The surface this binder covers is mostly helix and loop, with a little strand, and it mixes charged side chains with small nonpolar patches. It belongs to a DUF4158 domain-containing protein from Actinomycetes, and the binder is a helical miniprotein of 70 residues. Every structure and binding effect here was computed, and none was measured at the bench.

The target: MARLRSFPEIGRVELIRHFTLTDADEAFLRKFRTGRNLFGAAVQLCALPWLGYVPDDVSSAPAAAVGRLSQCLGVPMGELRDYGARSQTRTDHLREIAAYAGWRCAAGTMSSSPSRCGA

The starting binder: SPLEEFLKKIRKLDLERRKKIVEEAVEYGKKNGKDEDLINKIYSLLKSLEKEWDEDKMDELDDLIEEVMQ

Computed backbone of the complex, before any changes:
Amino acid sequence: MARLRSFPEIGRVELIRHFTLTDADEAFLRKFRTGRNLFGAAVQLCALPWLGYVPDDVSSAPAAAVGRLSQCLGVPMGELRDYGARSQTRTDHLREIAAYAGWRCAAGTMSSSPSRCGA
Amino acid sequence: SPLEEFLKKIRKLDLERRKKIVEEAVEYGKKNGKDEDLINKIYSLLKSLEKEWDEDKMDELDDLIEEVMQ
Repeated sequence: MARLRSFPEIGRVELIRHFTLTDADEAFLRKFRTGRNLFGAAVQLCALPWLGYVPDDVSSAPAAAVGRLSQCLGVPMGELRDYGARSQTRTDHLREIAAYAGWRCAAGTMSSSPSRCGA
Repeated sequence: SPLEEFLKKIRKLDLERRKKIVEEAVEYGKKNGKDEDLINKIYSLLKSLEKEWDEDKMDELDDLIEEVMQ
């Protein structure tokens, strides 16, 4: 299956709209105990509402998005390189992230305005 | 009711996300000479939404955020 393994390019509007973490997002993400897992989870959290899925190669996230998250979280950009070496870890994280994101999006889903879920 | 409290929390989080996005979007707009009236309208919508949730105003806010970043 030639599913989307890597991230597409991102424009300025999408970058700011989808790669901007709230305090609630950061509080949720800090449950991930290593810089690598924190960073990988952050990329997945932002990608999910932007794309509707998370590409298999999480470390392929656009450089602008990675840099933005690195600055926000205080985690070196290189930490992402090793994220997802074990697919089970990545899949487990994605399940937790989808549950959090779904909770966050409930009002938008109920109103049938999908743009609210992602922003 | 539990449903009403749930919706209040989600709407608050939605608005907090927009506020953070607006901070950066407006900074970009100011640097790129966007109309002050557009920027003022964005802040007016945020202020109104803080007082009372309105789905149409949220939609308008998202449109203006995109416009200011063009």

At the start, the binder's first helix lay across target I16, R17, T20 and T22, while its third ran past target R12, V13, R17 and R116. Both chains have an R17, so I'll mark target residues as such throughout.

Round 1 tried L13Y in the first helix, where the leucine only grazed target A24 and W103. In this variant, the binder's predicted hold on the target was essentially unchanged, and the swap was dropped. The tyrosine packed against target T22, A24, D25 and R104 and hydrogen-bonded to the last two, so extra contacts did not guarantee a gain.

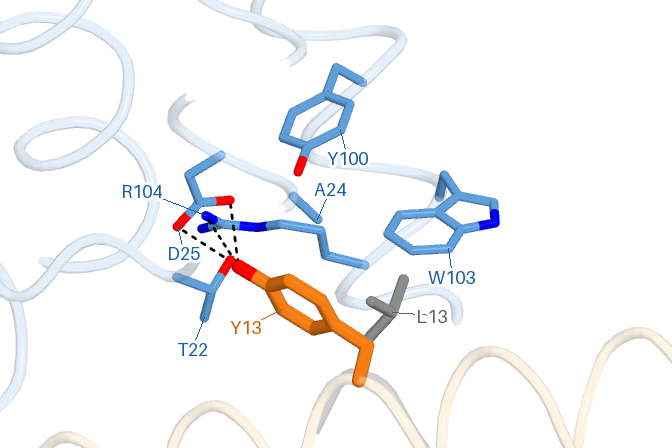
L13Y near target T22, A24, D25 and R104, with the old side chain gray, the new one orange and target residues blue. These views use one predicted model apiece and draw its polar contacts as dashes; the text follows the consensus of the predictions, so the two can differ.

Round 2 paired F6V and R18Y, also in the first helix. F6 had no lasting target contact, and R18 lay against target R116. I'd call the pair a predicted loser for binding. Neither new residue engaged the target. Losing the R116 contact may have mattered, though a smaller residue at 6 could also have loosened the binder's own packing.

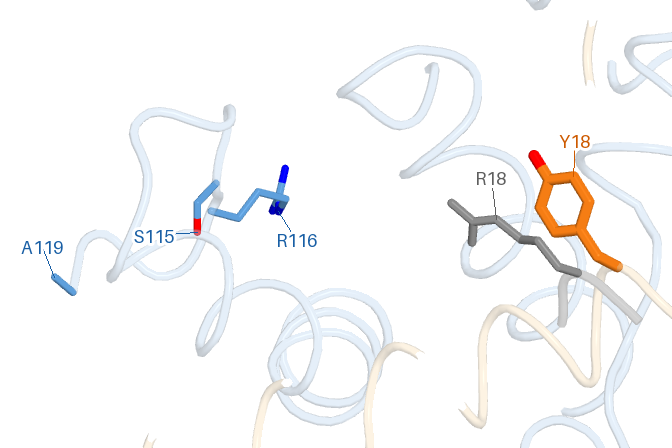
R18Y beside target S115, R116 and A119.

Round 3 combined R17Y with E66Q in the third helix. Binder R17, in the first helix, formed a salt bridge with target D25, hydrogen-bonded to the backbone of target T20 and A119, and packed on target T22, R104 and A119. E66 rested on target V13. When both swaps were introduced, predicted binding was greatly weakened, and no reliable pose emerged. I suspect the lost positive charge, but the swaps can't be separated here.

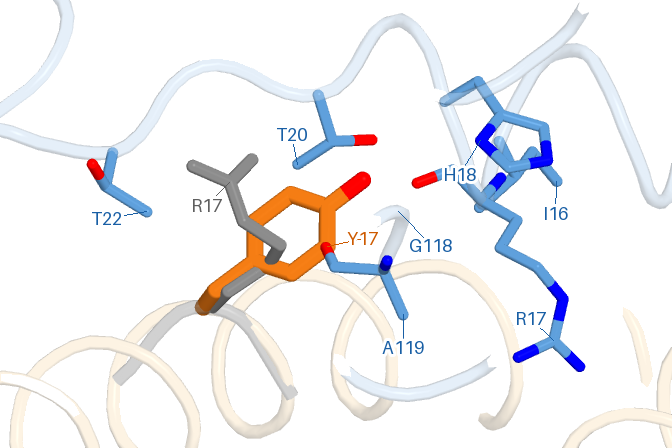
R17Y laid onto the earlier pose, near target R17, T20, T22 and A119.

Round 4 tried L3E and M69L, at opposite ends of the chain. L3 just brushed target M110, while M69, late in the third helix, packed on target V13 and I16 and made a backbone hydrogen bond to target R12. For this variant, the interface was predicted to bind better, and it became the best design so far. E3 stayed clear of the target, while L69 kept the methionine's contacts and added packing on target R12. The less flexible leucine may suit that nonpolar patch, though neither swap was tested alone.

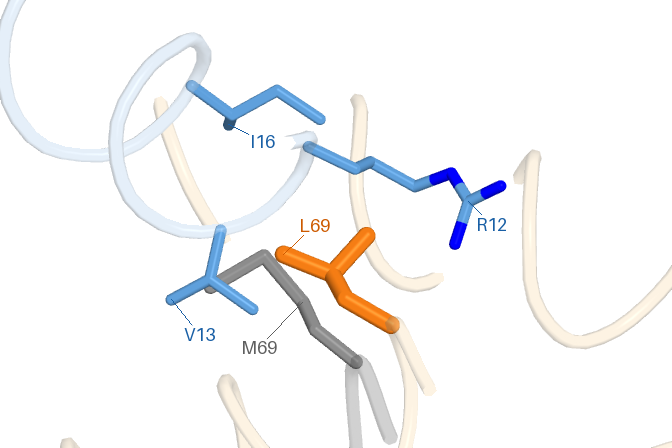
M69L against target R12, V13 and I16.

Round 5 made the single swap R17M, where the arginine met target T20, T22 and D25 and sat near the like charge of target R104. Applied to this binder, it yielded a far looser predicted complex, with no dependable pose. Methionine offers length without charge or hydrogen-bond donors, so the arginine's polar tip was probably what counted.

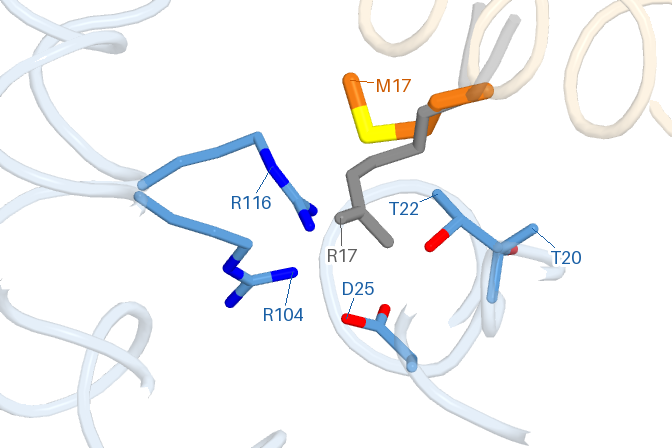
R17M among target T20, T22, D25 and R104.

Round 6 brought K9R and E24M into the first helix. K9 packed on target W103, and E24 lay on target I16 while pairing with target R68. With both included, the binder was expected to underperform the best design so far. R9 barely reached target A99 and Y100, and M24 packed on target I16, T20 and R68. That packing may have been a poor trade for a salt bridge.

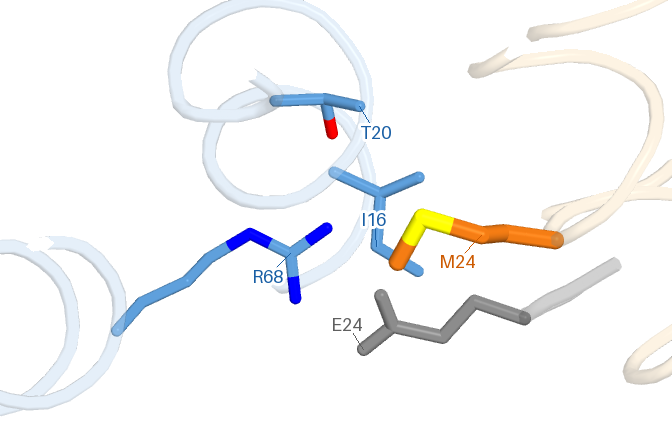
E24M next to target I16, T20 and R68.

Round 7 tried K9R again, this time with E3L. K9 lay on target W103, and E3 had no steady partner. The predicted hold on the target was stronger, and this became the best design so far, leaving K9R and M69L as the changes from the start. L3 made no regular contact, but R9 hydrogen-bonded to the backbone of target A99 and Y100, something arginine's several donors do well. Binder F6 also picked up target C117 and binder D14 paired with target R116, while K20 lost its salt bridge to target D23. R9 is the likelier contributor, although it was never isolated.

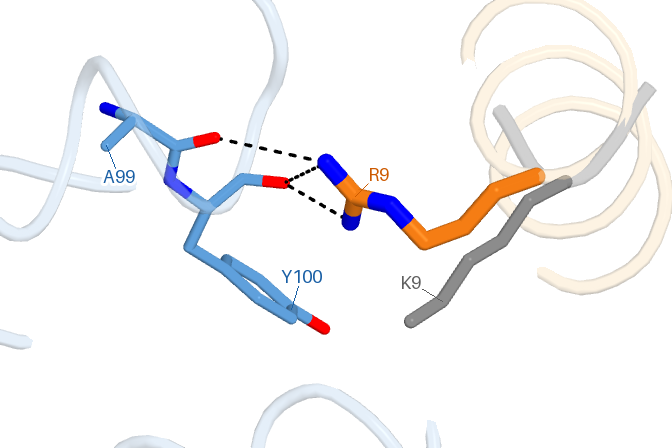
K9R by target A99 and Y100, with the old binder laid onto the new pose.

Round 8 tested R17L, where the arginine now packed on target T22 and paired with target D25. I'd call it a heavy loser for predicted binding. Leucine packed on target T20 and T22, but the binder shifted and lost contacts made by F6 and R9. Nonpolar packing apparently could not stand in for the charge pair.

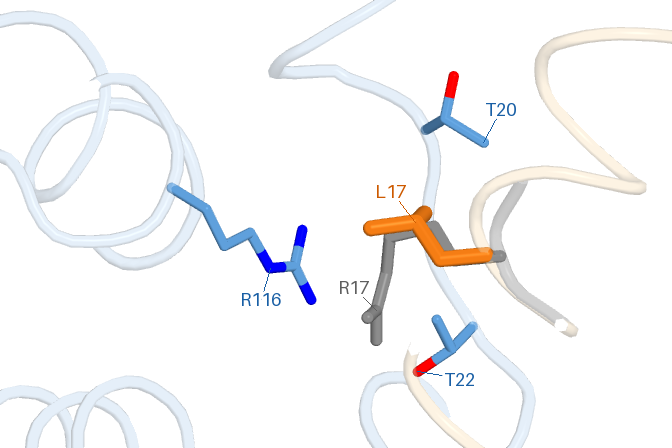
R17L near target T20, T22 and R116, with the old binder laid onto the new pose.

Round 9 combined I21S and E24D in the first helix. I21 sat on target I16, R17 and T20, and E24 touched target I16 and R68. With these introduced, modelled binding fell sharply and the pose moved. S21 hydrogen-bonded to the backbone of target I16, and D24 still paired with target R68. Both shorter side chains had lost their packing, however, which likely left target I16 poorly covered.

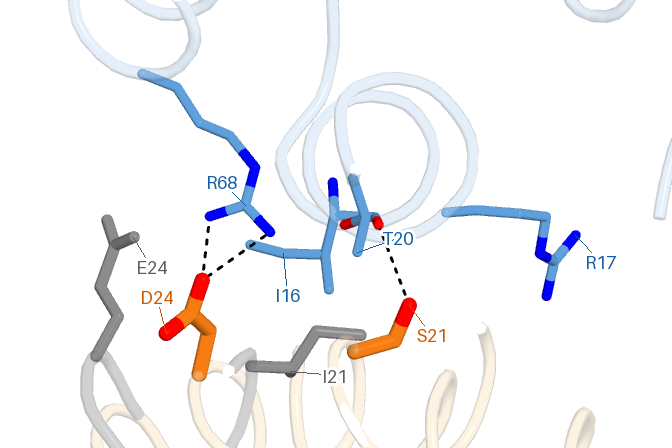
I21S and E24D facing target I16, R17, T20 and R68.

Round 10 tried D62Q and Q70M. D62, in the third helix, formed a salt bridge with target R17, and the terminal Q70 skimmed target R12 and V13. For this variant, the interface was predicted to bind far worse. The binder shifted, and neither new residue held a contact. Since Q70 had touched so little, I'd suspect the missing acid at 62.

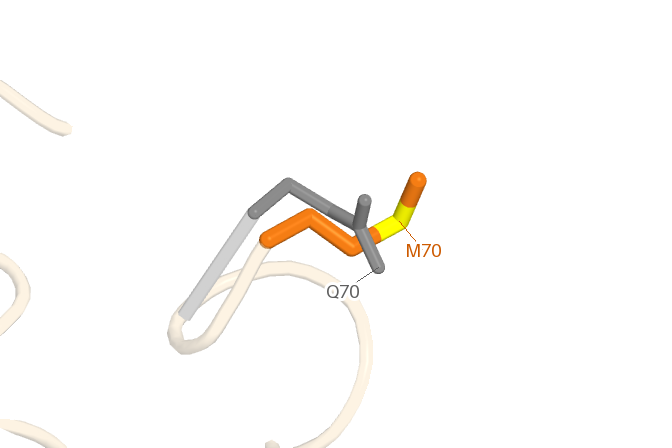
Q70M with the old binder laid onto the new pose and no target residue close enough to draw.

Round 11 changed the third helix with E66D and L69F. Both original residues packed on target V13, and L69 also met target R12 and I16. Together the swaps yielded a much looser binder in the prediction, with no trustworthy pose. Aspartate may have been too short, or the ring too bulky for the patch.

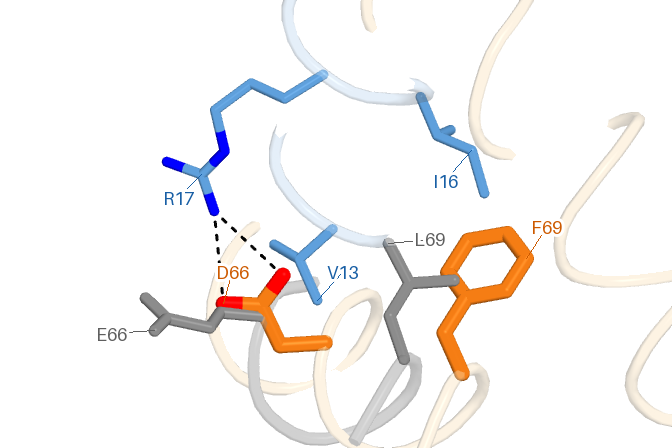
E66D and L69F near target V13, I16 and R17.

Round 12 paired K20R with E24Q in the first helix. K20 packed on target T22 and hydrogen-bonded to the backbone of target L21, and E24 met target I16 and R68. Carrying both, the binder was expected to trail the best design so far. R20 added a salt bridge to target D23, while Q24 kept only a hydrogen bond to target R68. The pose shifted and F6 and R9 lost contacts, which may have outweighed the new bridge.

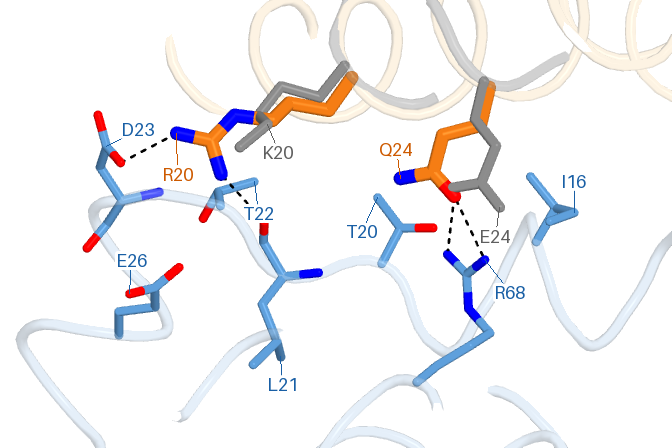
K20R and E24Q near target L21, T22, D23 and R68, with the old binder laid onto the new pose.

Round 13 tested R17E, reversing the charge of the residue that met target T22 and D25. The predicted hold was far weaker, and no convincing pose was found. A glutamate there would face target D25, presumably turning attraction into repulsion.

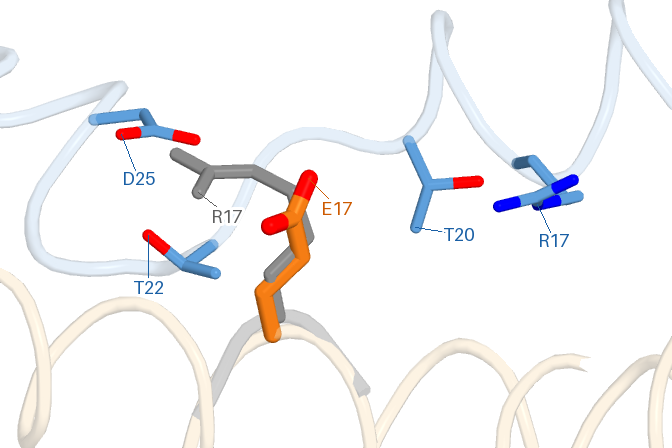
R17E laid onto the earlier pose, near target T20, T22 and D25.

Round 14 tried I10A in the first helix, where the isoleucine packed on target A101 and G102. I'd call this a loser for computed binding. The alanine ended up against target A107 as the binder moved, and F6 and R9 again lost contacts. Isoleucine's bulk probably helped seat this end of the helix.

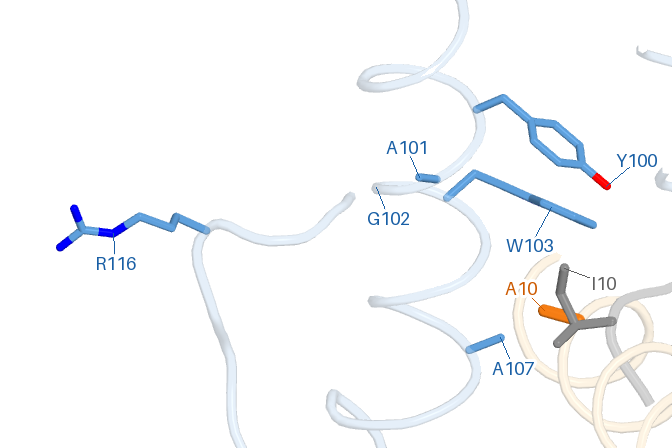
I10A near target A101, G102 and A107.

Round 15 tested K20R alone, replacing the lysine that met target L21 and T22. When it was introduced, predicted binding was weakened. The arginine kept those contacts and paired with target D23, but the pose shifted, costing contacts at F6, I10 and D14. The larger head group seems to have gained a local bridge at the expense of the overall fit, so E24Q is not needed to explain round 12.

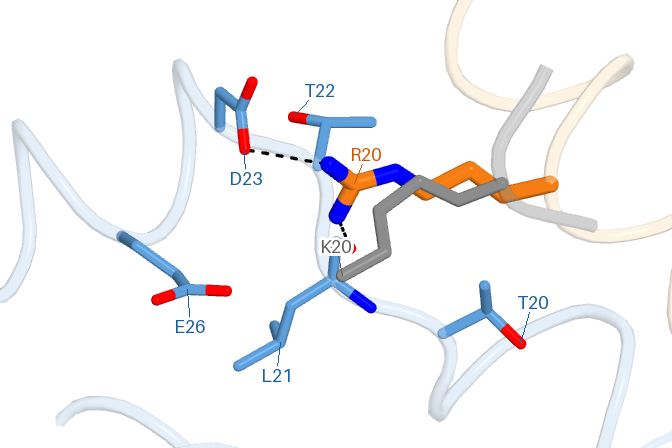
K20R beside target L21, T22 and D23.

Round 16 combined I21A and L69I. I21 covered target I16, R17 and T20, and L69 met target R12, V13 and I16. The interface was predicted to bind far worse, and the binder could not be placed with confidence. Both positions bore on target I16, so trimming one and moving the branch point of the other may have undone that patch.

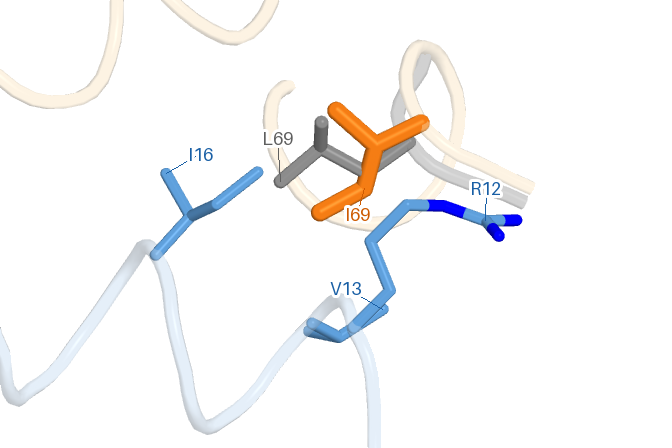
L69I laid onto the earlier pose, by target R12, V13 and I16.

Round 17 tried F6M and R17W. F6 packed on target G102 and C117, and binder R17 met target T22 and D25. The pair yielded a far looser predicted binder in a shifted pose. M6 lay on target M110, and W17 packed on target R17, T20, T22 and R116, with a hydrogen bond to the T20 backbone. None of this replaced the bridge to target D25, which fits the other swaps at 17, though F6M may share the blame.

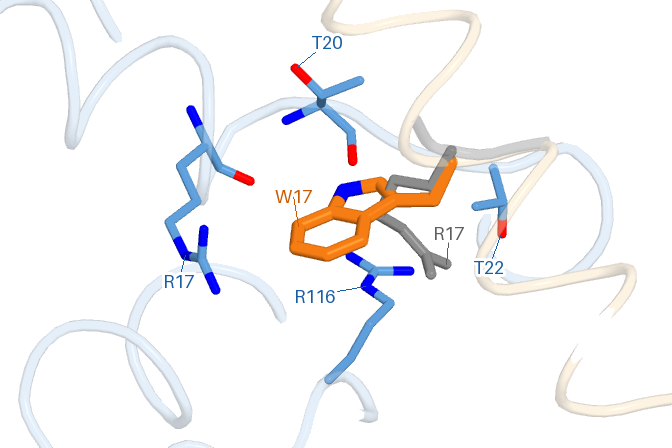
R17W among target R17, T20, T22 and R116, with the old binder laid onto the new pose.

Round 18 tested L13N, where the leucine now packed on target Y100. With it included, the binder was expected to outbind the best design so far, and the swap was kept. Asparagine hydrogen-bonded to target T22, D25 and Y100, and binder R17 regained its bond to the target T20 backbone, although F6, I10 and K20 each lost a contact. A compact amide seems to suit this polar spot. Tyrosine had also reached target D25 without a gain, perhaps because of its bulk, though that was in a different background.

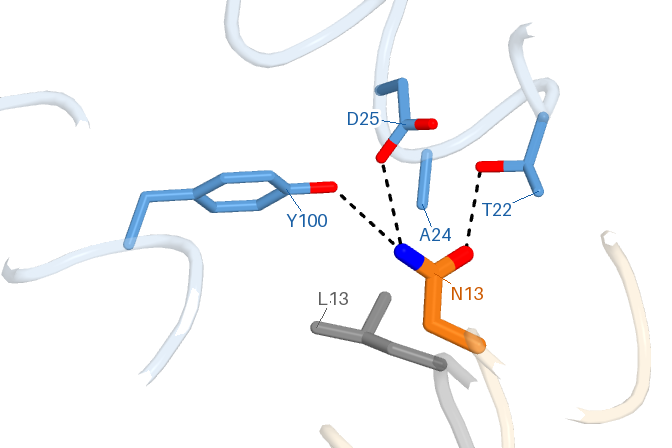
L13N among target T22, A24, D25 and Y100.

Round 19 paired K20W with I21D. K20 now packed on target T20 and T22 and paired with target D23, while I21 still covered target I16, R17 and T20. The predicted hold was far weaker, with no credible pose. The swaps removed a salt bridge and put a charge on a packing surface, and either could have been costly.

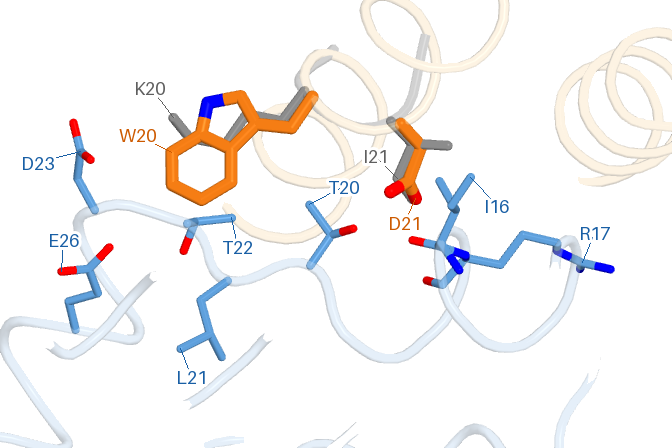
K20W and I21D laid onto the earlier pose, near target I16, R17, T20, T22 and D23.

The best design overall came from round 18 and carried K9R, L13N and M69L. It was predicted to bind far better than the start, with a confidently modelled interface.

The final binder: SPLEEFLKRIRKNDLERRKKIVEEAVEYGKKNGKDEDLINKIYSLLKSLEKEWDEDKMDELDDLIEEVLQ

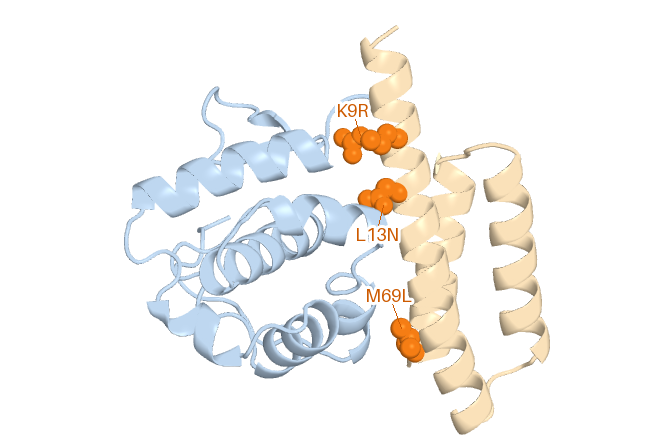
The final complex, with the target pale blue, the binder pale orange and the side chains that differ from the start as orange spheres.

Taken together, the predictions favored a polar center built on binder R17 paired with target D25, and beside it a small hydrogen-bonding residue, N13, linking target T22, D25 and Y100. At position 20 they preferred lysine to arginine opposite target D23, and at position 10 isoleucine to alanine against target A101. Evidence from paired swaps, which is less certain, favored aliphatic I21 and L69 around target I16, acids at 24 and 62 facing target R68 and R17, and arginine at 9 reaching the target Y100 backbone. Binder F6, D14, Y28 and E66 completed the modelled interface at target G102, R116, R12 and V13, respectively. Above all, the predictions argued against replacing the binder's R17, and after that against shrinking or charging I21, neutralizing those acids, or adding contacts that pull the first helix out of its seat.